A site made entirely of loops poses a mixed chemical problem: a binder has to cover exposed hydrophobic side chains while accommodating the charges and backbone groups between them. Here the site belonged to a bacterial reactive intermediate/imine deaminase, and the binder was a nanobody. All structures and changes in binding were computed, not measured.

Target sequence: MPDSATPNATERGDTMHLRNSPDLIQPLGHYSHVAIHGGLVYVSGQLPVDRHGTALSDQAFDVQARQVLHNLDRCLITADTDRSRLVSVTVYVTDVGQWPTFDAIYADWIGQHRPARAVTGASRLHYGAAVEVQAVAALS

Starting nanobody: QLQLVESGGGLVQAGGSMRLSCAASGSIKNHYMGWHRQAPGKQRELVAAILFDDTYYDDSVKGRFTISRDNTKNTVYLQMNSLKVEDTAVYYCARGGRLSGDDVYWGQGTQVTVSS

Numbering runs sequentially along each chain, not by an antibody scheme. At the start, CDR1 lay along target G53, T54 and A55, CDR2 covered target L28 and Y127, and CDR3 reached target H52. Each mutant was made from, and compared with, the best design so far, called the template.

The first mutant combined L51D and G97D. In CDR2, L51 had rested against target L28 and Y127, while G97 in CDR3 had shared a backbone hydrogen bond with target H52. The predicted interaction suffered severely, and both changes were dropped. No reliable pose emerged. Burying a carboxylate against hydrophobic groups is costly, which may explain this, though either change could have contributed.

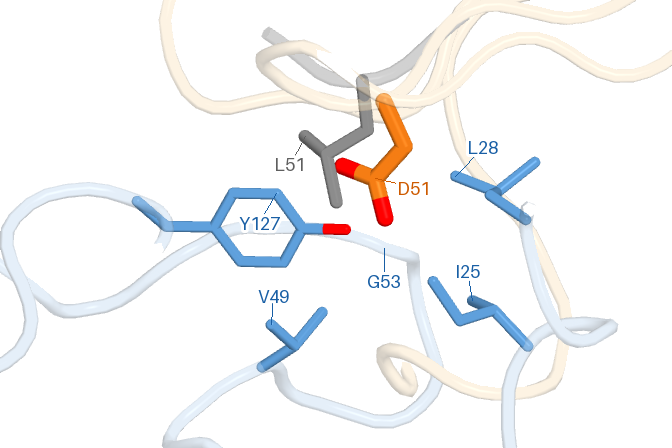
L51D laid onto the template's pose near target L28, V49 and Y127, with the old side chain gray, the new one orange and target residues blue. Only one of the repeated predictions is pictured each time, with dashes for its possible hydrogen bonds; the text follows the consensus of the predictions, so the two can differ.

Next came Y56R and G101D. In CDR2, Y56 had only grazed target Q26 and L28, and G101 in CDR3 had made no lasting contact. Judged against the template, the pair conferred improved predicted binding, and this mutant became the template. R56 lay against target L28 and hydrogen-bonded to the P27 backbone, while D101 formed a salt bridge with target R51 and a hydrogen bond with H52. Giving two underused positions polar partners probably helped.

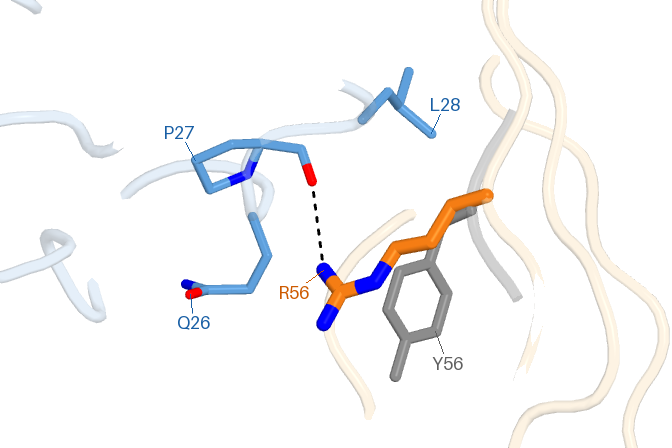
Y56R beside target Q26, P27 and L28.

Y32L in CDR1 was combined with G97A and D103N in CDR3. Y32 had touched target I25, L28 and G53, G97 had brushed target I25 and H52, and D103 had hydrogen-bonded to that histidine. This mutant was predicted to associate more readily, and all three changes were kept. L32 preserved the backbone bond to target G53, N103 still bonded to target H52, and A97 packed against H52 and paired with its backbone. A firmer hold on that loop was a plausible cause.

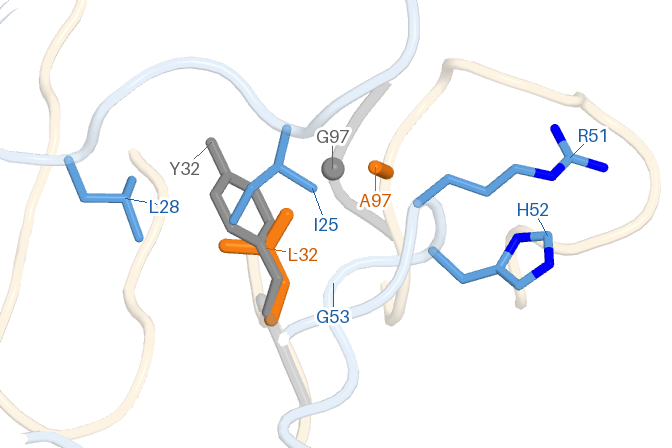
Y32L and G97A with target I25, L28, H52 and G53.

Another mutant carried H31Y, D54S and L99E. H31 had hydrogen-bonded to target T54, D54 had touched target L28 and bonded to Y127, and L99 had leaned on target R51. All told, predicted binding was about the same, and the template stayed. S54 reproduced the aspartate's contacts, suggesting that the charge was dispensable. Y31 kept only the packing, E99 made no steady contact, and binder R98 came close to the like-charged target R51.

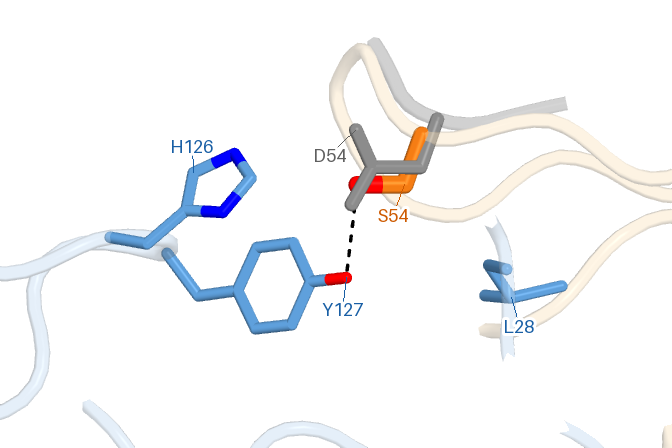
D54S beside target L28, H126 and Y127.

N30S, F52L, D53L and D54F were tried together. N30 had hydrogen-bonded to target A55 and D58, F52 had touched target A55 and Y127, D53 had lacked a steady partner, and D54 had bonded to target Y127. The modelled interaction suffered greatly. S30 lost the bond to target D58, L52 no longer reached target A55, and L53 stayed unengaged. F54 added packing on target H126 but gave up the Y127 hydrogen bond. These losses probably accumulated.

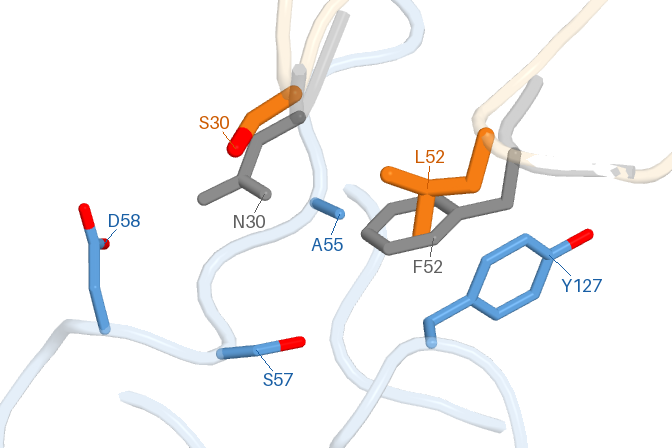
N30S and F52L with target A55, D58 and Y127.

D54V and N103L replaced side chains that had hydrogen-bonded to target Y127 and H52, respectively. Relative to the template, they conferred diminished predicted binding and were set aside. Both new residues packed against the same partners as before, but neither could supply the hydrogen bond, so packing alone seemed insufficient at one or both positions.

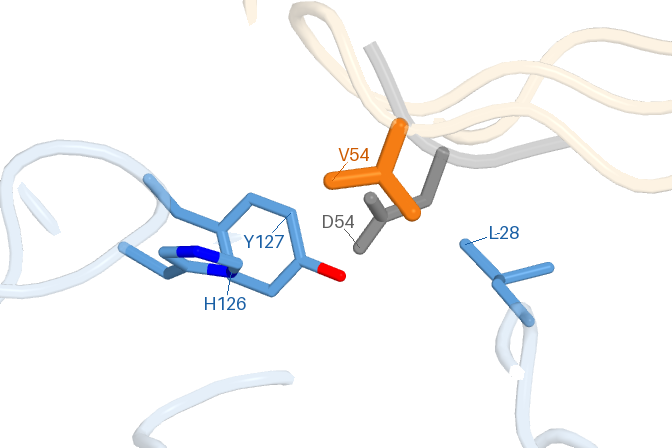
D54V beside target L28, H126 and Y127.

N30H, L51D, R56I and L99Y spanned all three CDRs. N30 had bonded to target A55 and D58, L51 had nestled among target L28, V49 and Y127, R56 had held the target P27 backbone, and L99 had touched target R51. The mutant was expected to associate far less readily. It could not be placed with confidence, and suspicion again fell on a charge in the hydrophobic patch, without singling it out.

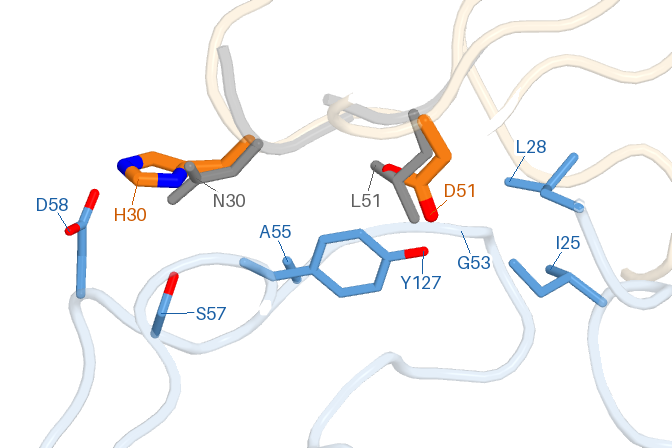
N30H and L51D laid onto the template's pose near target L28, A55, D58 and Y127.

H31Y, D54S and L99E then returned alongside V104T. The first three positions had contacted target T54, the L28 and Y127 pair, and R51, respectively, while V104 had no steady partner. Overall, this mutant was predicted to bind more strongly and became the template. Y31, S54 and E99 behaved as before. Binder L32 now reached target I25, and binder R98 bonded to the target R51 backbone despite their like charges. Only V104T distinguished this from the earlier, neutral trio, yet T104 made no steady contact, so its effect was presumably indirect.

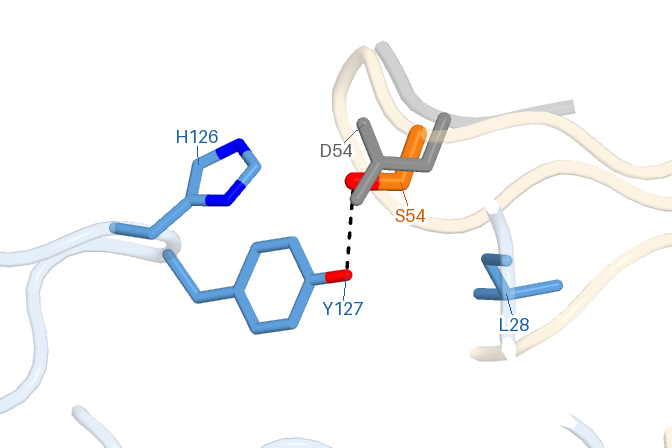
D54S with target L28, H126 and Y127.

L32F was paired with S54R. L32 had packed against target I25, L28 and G53, and S54 had hydrogen-bonded to target Y127. The computed interaction suffered, and neither change was kept. F32 lost target I25, while R54 bonded to target H126 instead of Y127. Binder D53, which by then had its own bond to that histidine, lost it. The larger residues may have disturbed their neighbours' fit.

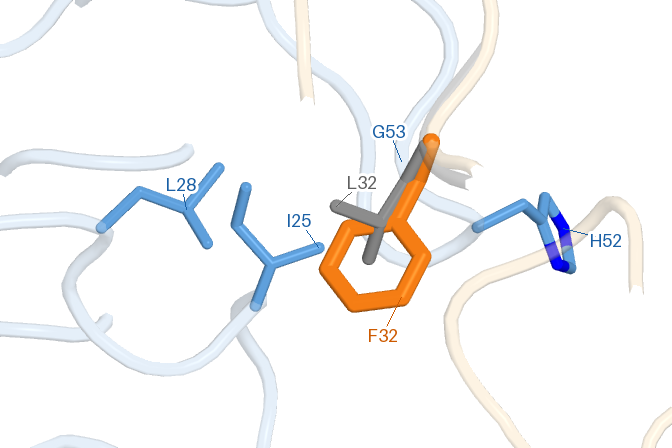
L32F among target I25, L28, H52 and G53.

L51P, R98I and N103V followed. L51 had covered target L28, V49 and Y127, R98 had bonded to the backbones of target L24 and R51, and N103 to target H52. Against the template, the set conferred greatly diminished predicted binding. No dependable pose was found. Proline may have distorted CDR2, and the two aliphatic replacements offered no side-chain hydrogen bonds.

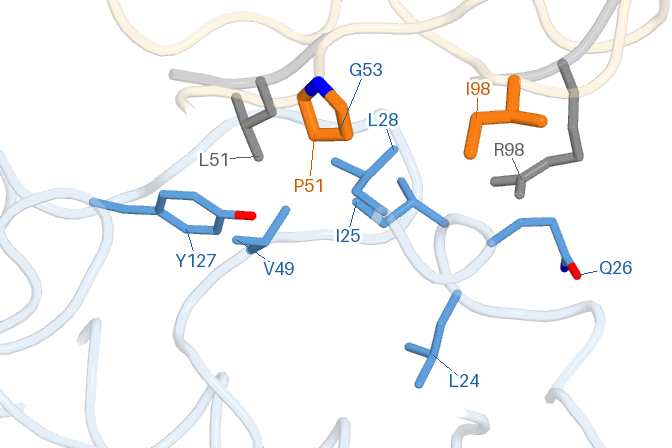
R98I and L51P laid onto the template's pose near target L24, L28, V49 and Y127.

D53G and D101S were combined with the reversions R56Y and A97G. D53 had hydrogen-bonded to target H126, R56 to target P27, and both A97 and D101 to target H52. The mutant was predicted to associate much less readily. Its pose was uncertain, but altering so many hydrogen-bonding positions together was a likely cause.

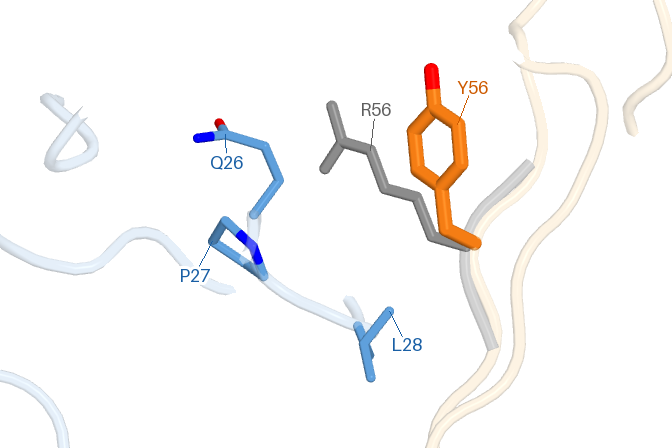
R56Y laid onto the template's pose near target Q26, P27 and L28.

The next mutant held A49V, L51F, S54T and D101L. A49 had skimmed target L28, L51 had filled the hydrophobic patch, and S54 and D101 had bonded to target Y127 and H52, respectively. In sum, it bound far more weakly in the model. V49 remained marginal and F51 gained target A55, but T54 lost target Y127 and L101 had no steady partner. The missing hydrogen bonds, or crowding by the phenylalanine, could have been responsible.

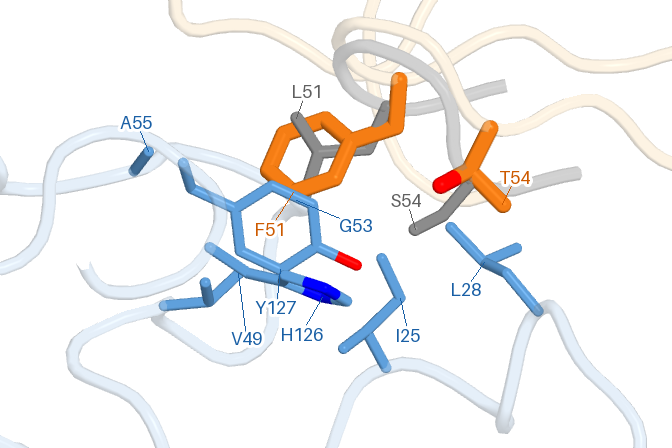
L51F and S54T with target L28, V49, A55 and Y127.

Y31F, L32F, L51D and R98K came together. Y31 had rested on target T54, L32 and L51 had shared target L28, and R98 had bonded to the target backbone at L24 and R51. The predicted interaction deteriorated sharply. Like the earlier mutants carrying L51D, this one gave no trustworthy pose, although its other changes were chemically mild. That strengthened the case against aspartate there.

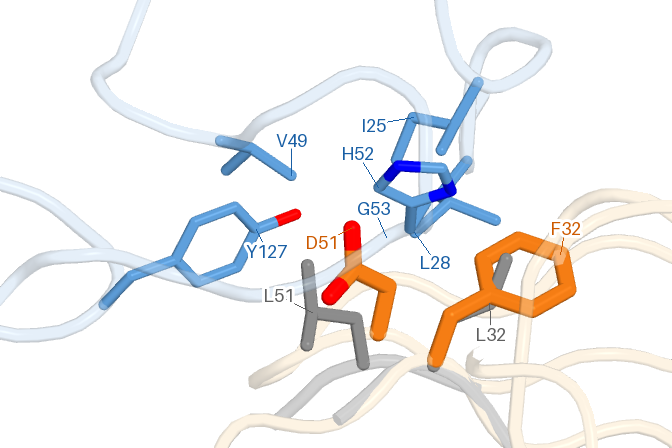
L51D and L32F laid onto the template's pose near target I25, L28, V49 and Y127.

N30T was joined by G96E. N30 had bonded to target A55 and D58, while G96 had scarcely met target H52. Compared with the template, the pair conferred much poorer predicted binding. T30 touched target D58 without bonding to it, and the pose shifted. New bonds formed to target Q26 and T54, but those to the target backbone at R51, H52 and G53 disappeared. Glutamate may have needed more room than the glycine left.

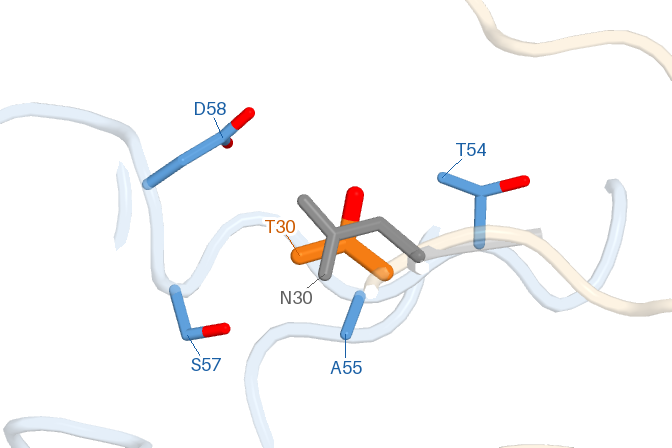
N30T beside target T54, A55, S57 and D58.

N30D, L32F, T55L and R98P made up another mutant. N30, L32 and R98 had all bonded to the target backbone, including at A55, G53 and R51, whereas T55 had lightly touched target L28 and G29. Association was predicted to be far less favorable. With no credible pose, contacts could not explain why. Repulsion between binder D30 and target D58, or a proline constraint on CDR3, were possibilities.

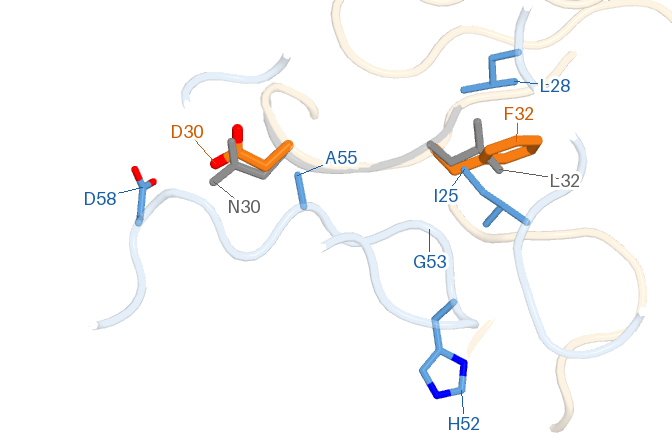
N30D and L32F laid onto the template's pose near target L28, G53, A55 and D58.

N30F, Y31H, F52I and N103Q altered residues that had contacted target A55 and D58, T54, Y127, and H52, in that order. On balance, the mutant was predicted to bind about as well as the template, which was retained. F30 kept the backbone bond to target A55 and traded the D58 hydrogen bond for packing on A55, S57 and D58. H31 bonded to target T54, and I52 and Q103 preserved their predecessors' contacts. Gains and losses apparently offset one another.

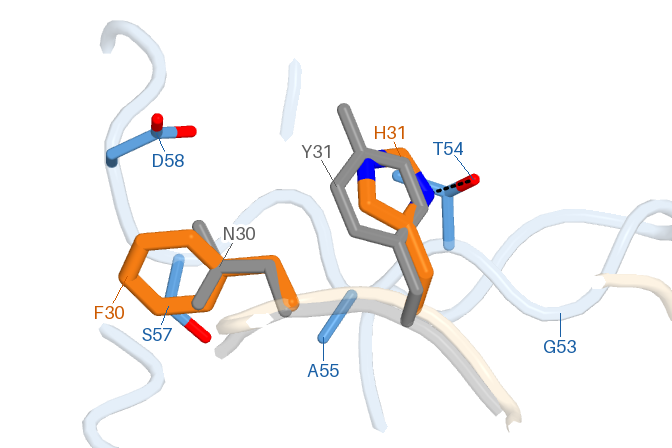
N30F and Y31H with target T54, A55, S57 and D58.

N30S, Y31T and D101L were tried next. N30 had bonded to target A55 and D58, Y31 had covered target T54, and D101 had bonded to target H52. The modelled interaction suffered heavily. S30 kept only its backbone bond, T31 and L101 made glancing contacts, and binder A97 lost its backbone bond to target H52. New contacts elsewhere seemingly could not make up for a looser grip along this loop.

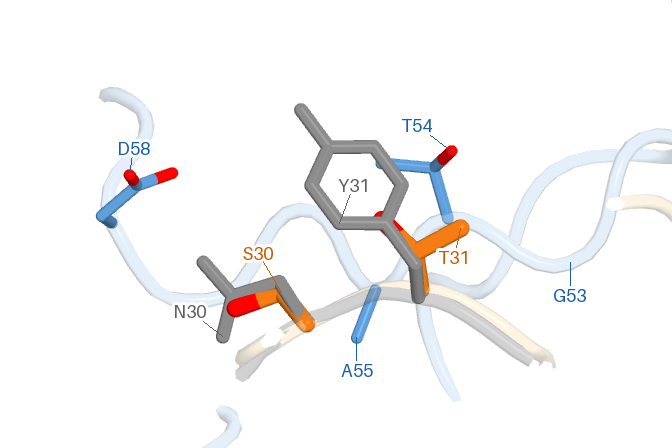
N30S and Y31T with target G53, T54, A55 and D58.

Y31V, L32N and R56G replaced residues that had packed on target T54, on I25, L28 and G53, and on Q26 and L28, respectively. Judged against the template, they conferred greatly reduced predicted binding. V31 hardly reached target T54, and G56 lost the bond to target P27. Binder N32 and L51 both came off target L28, which G56 only brushed, so uncovering that leucine was probably part of the cost.

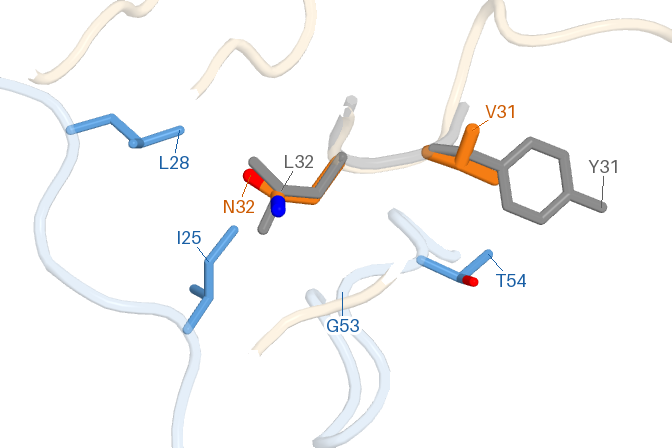
L32N and Y31V with target I25, L28, G53 and T54.

The best design overall was the template carrying H31Y, Y32L, D54S, Y56R, G97A, L99E, G101D, D103N and V104T. It was predicted to bind far better than the starting nanobody, and its interface was modelled with confidence.

Final sequence: QLQLVESGGGLVQAGGSMRLSCAASGSIKNYLMGWHRQAPGKQRELVAAILFDSTRYDDSVKGRFTISRDNTKNTVYLQMNSLKVEDTAVYYCARGARESDDNTYWGQGTQVTVSS

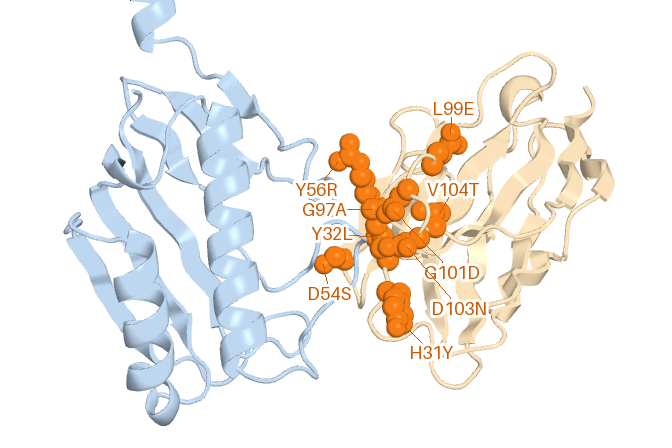
The final complex, with the target pale blue, the binder pale orange and side chains that differ from the start as orange spheres.

The predictions favored a hydrophobic centre ringed by hydrogen bonds, although grouped changes left most individual preferences as inferences. Leucines at binder positions 32 and 51 covered target I25, L28, V49 and Y127, with phenylalanine or isoleucine at binder 52 also meeting that tyrosine. The binder backbone at 30, 32 and 97 paired with target A55, G53 and H52. Along that stretch, the better designs had asparagine or phenylalanine at 30, histidine or tyrosine at 31, glycine at 96 and alanine at 97.

At the binder's rim, the predictions favored serine or aspartate at 54 to bond with target Y127, aspartate at 53 for target H126, and arginines at 56 and 98 for the target backbone. Target H52 was best served by aspartate at binder 101 and an amide at 103, while threonine at 104 helped without steady contact. They argued most consistently against aspartate at binder 51. They also disfavored mutants with proline at 51 or 98, phenylalanine at 32 or 51, glutamate at 96, small branched residues at 31, or hydrophobic replacements for the hydrogen-bonding side chains at 54, 101 and 103.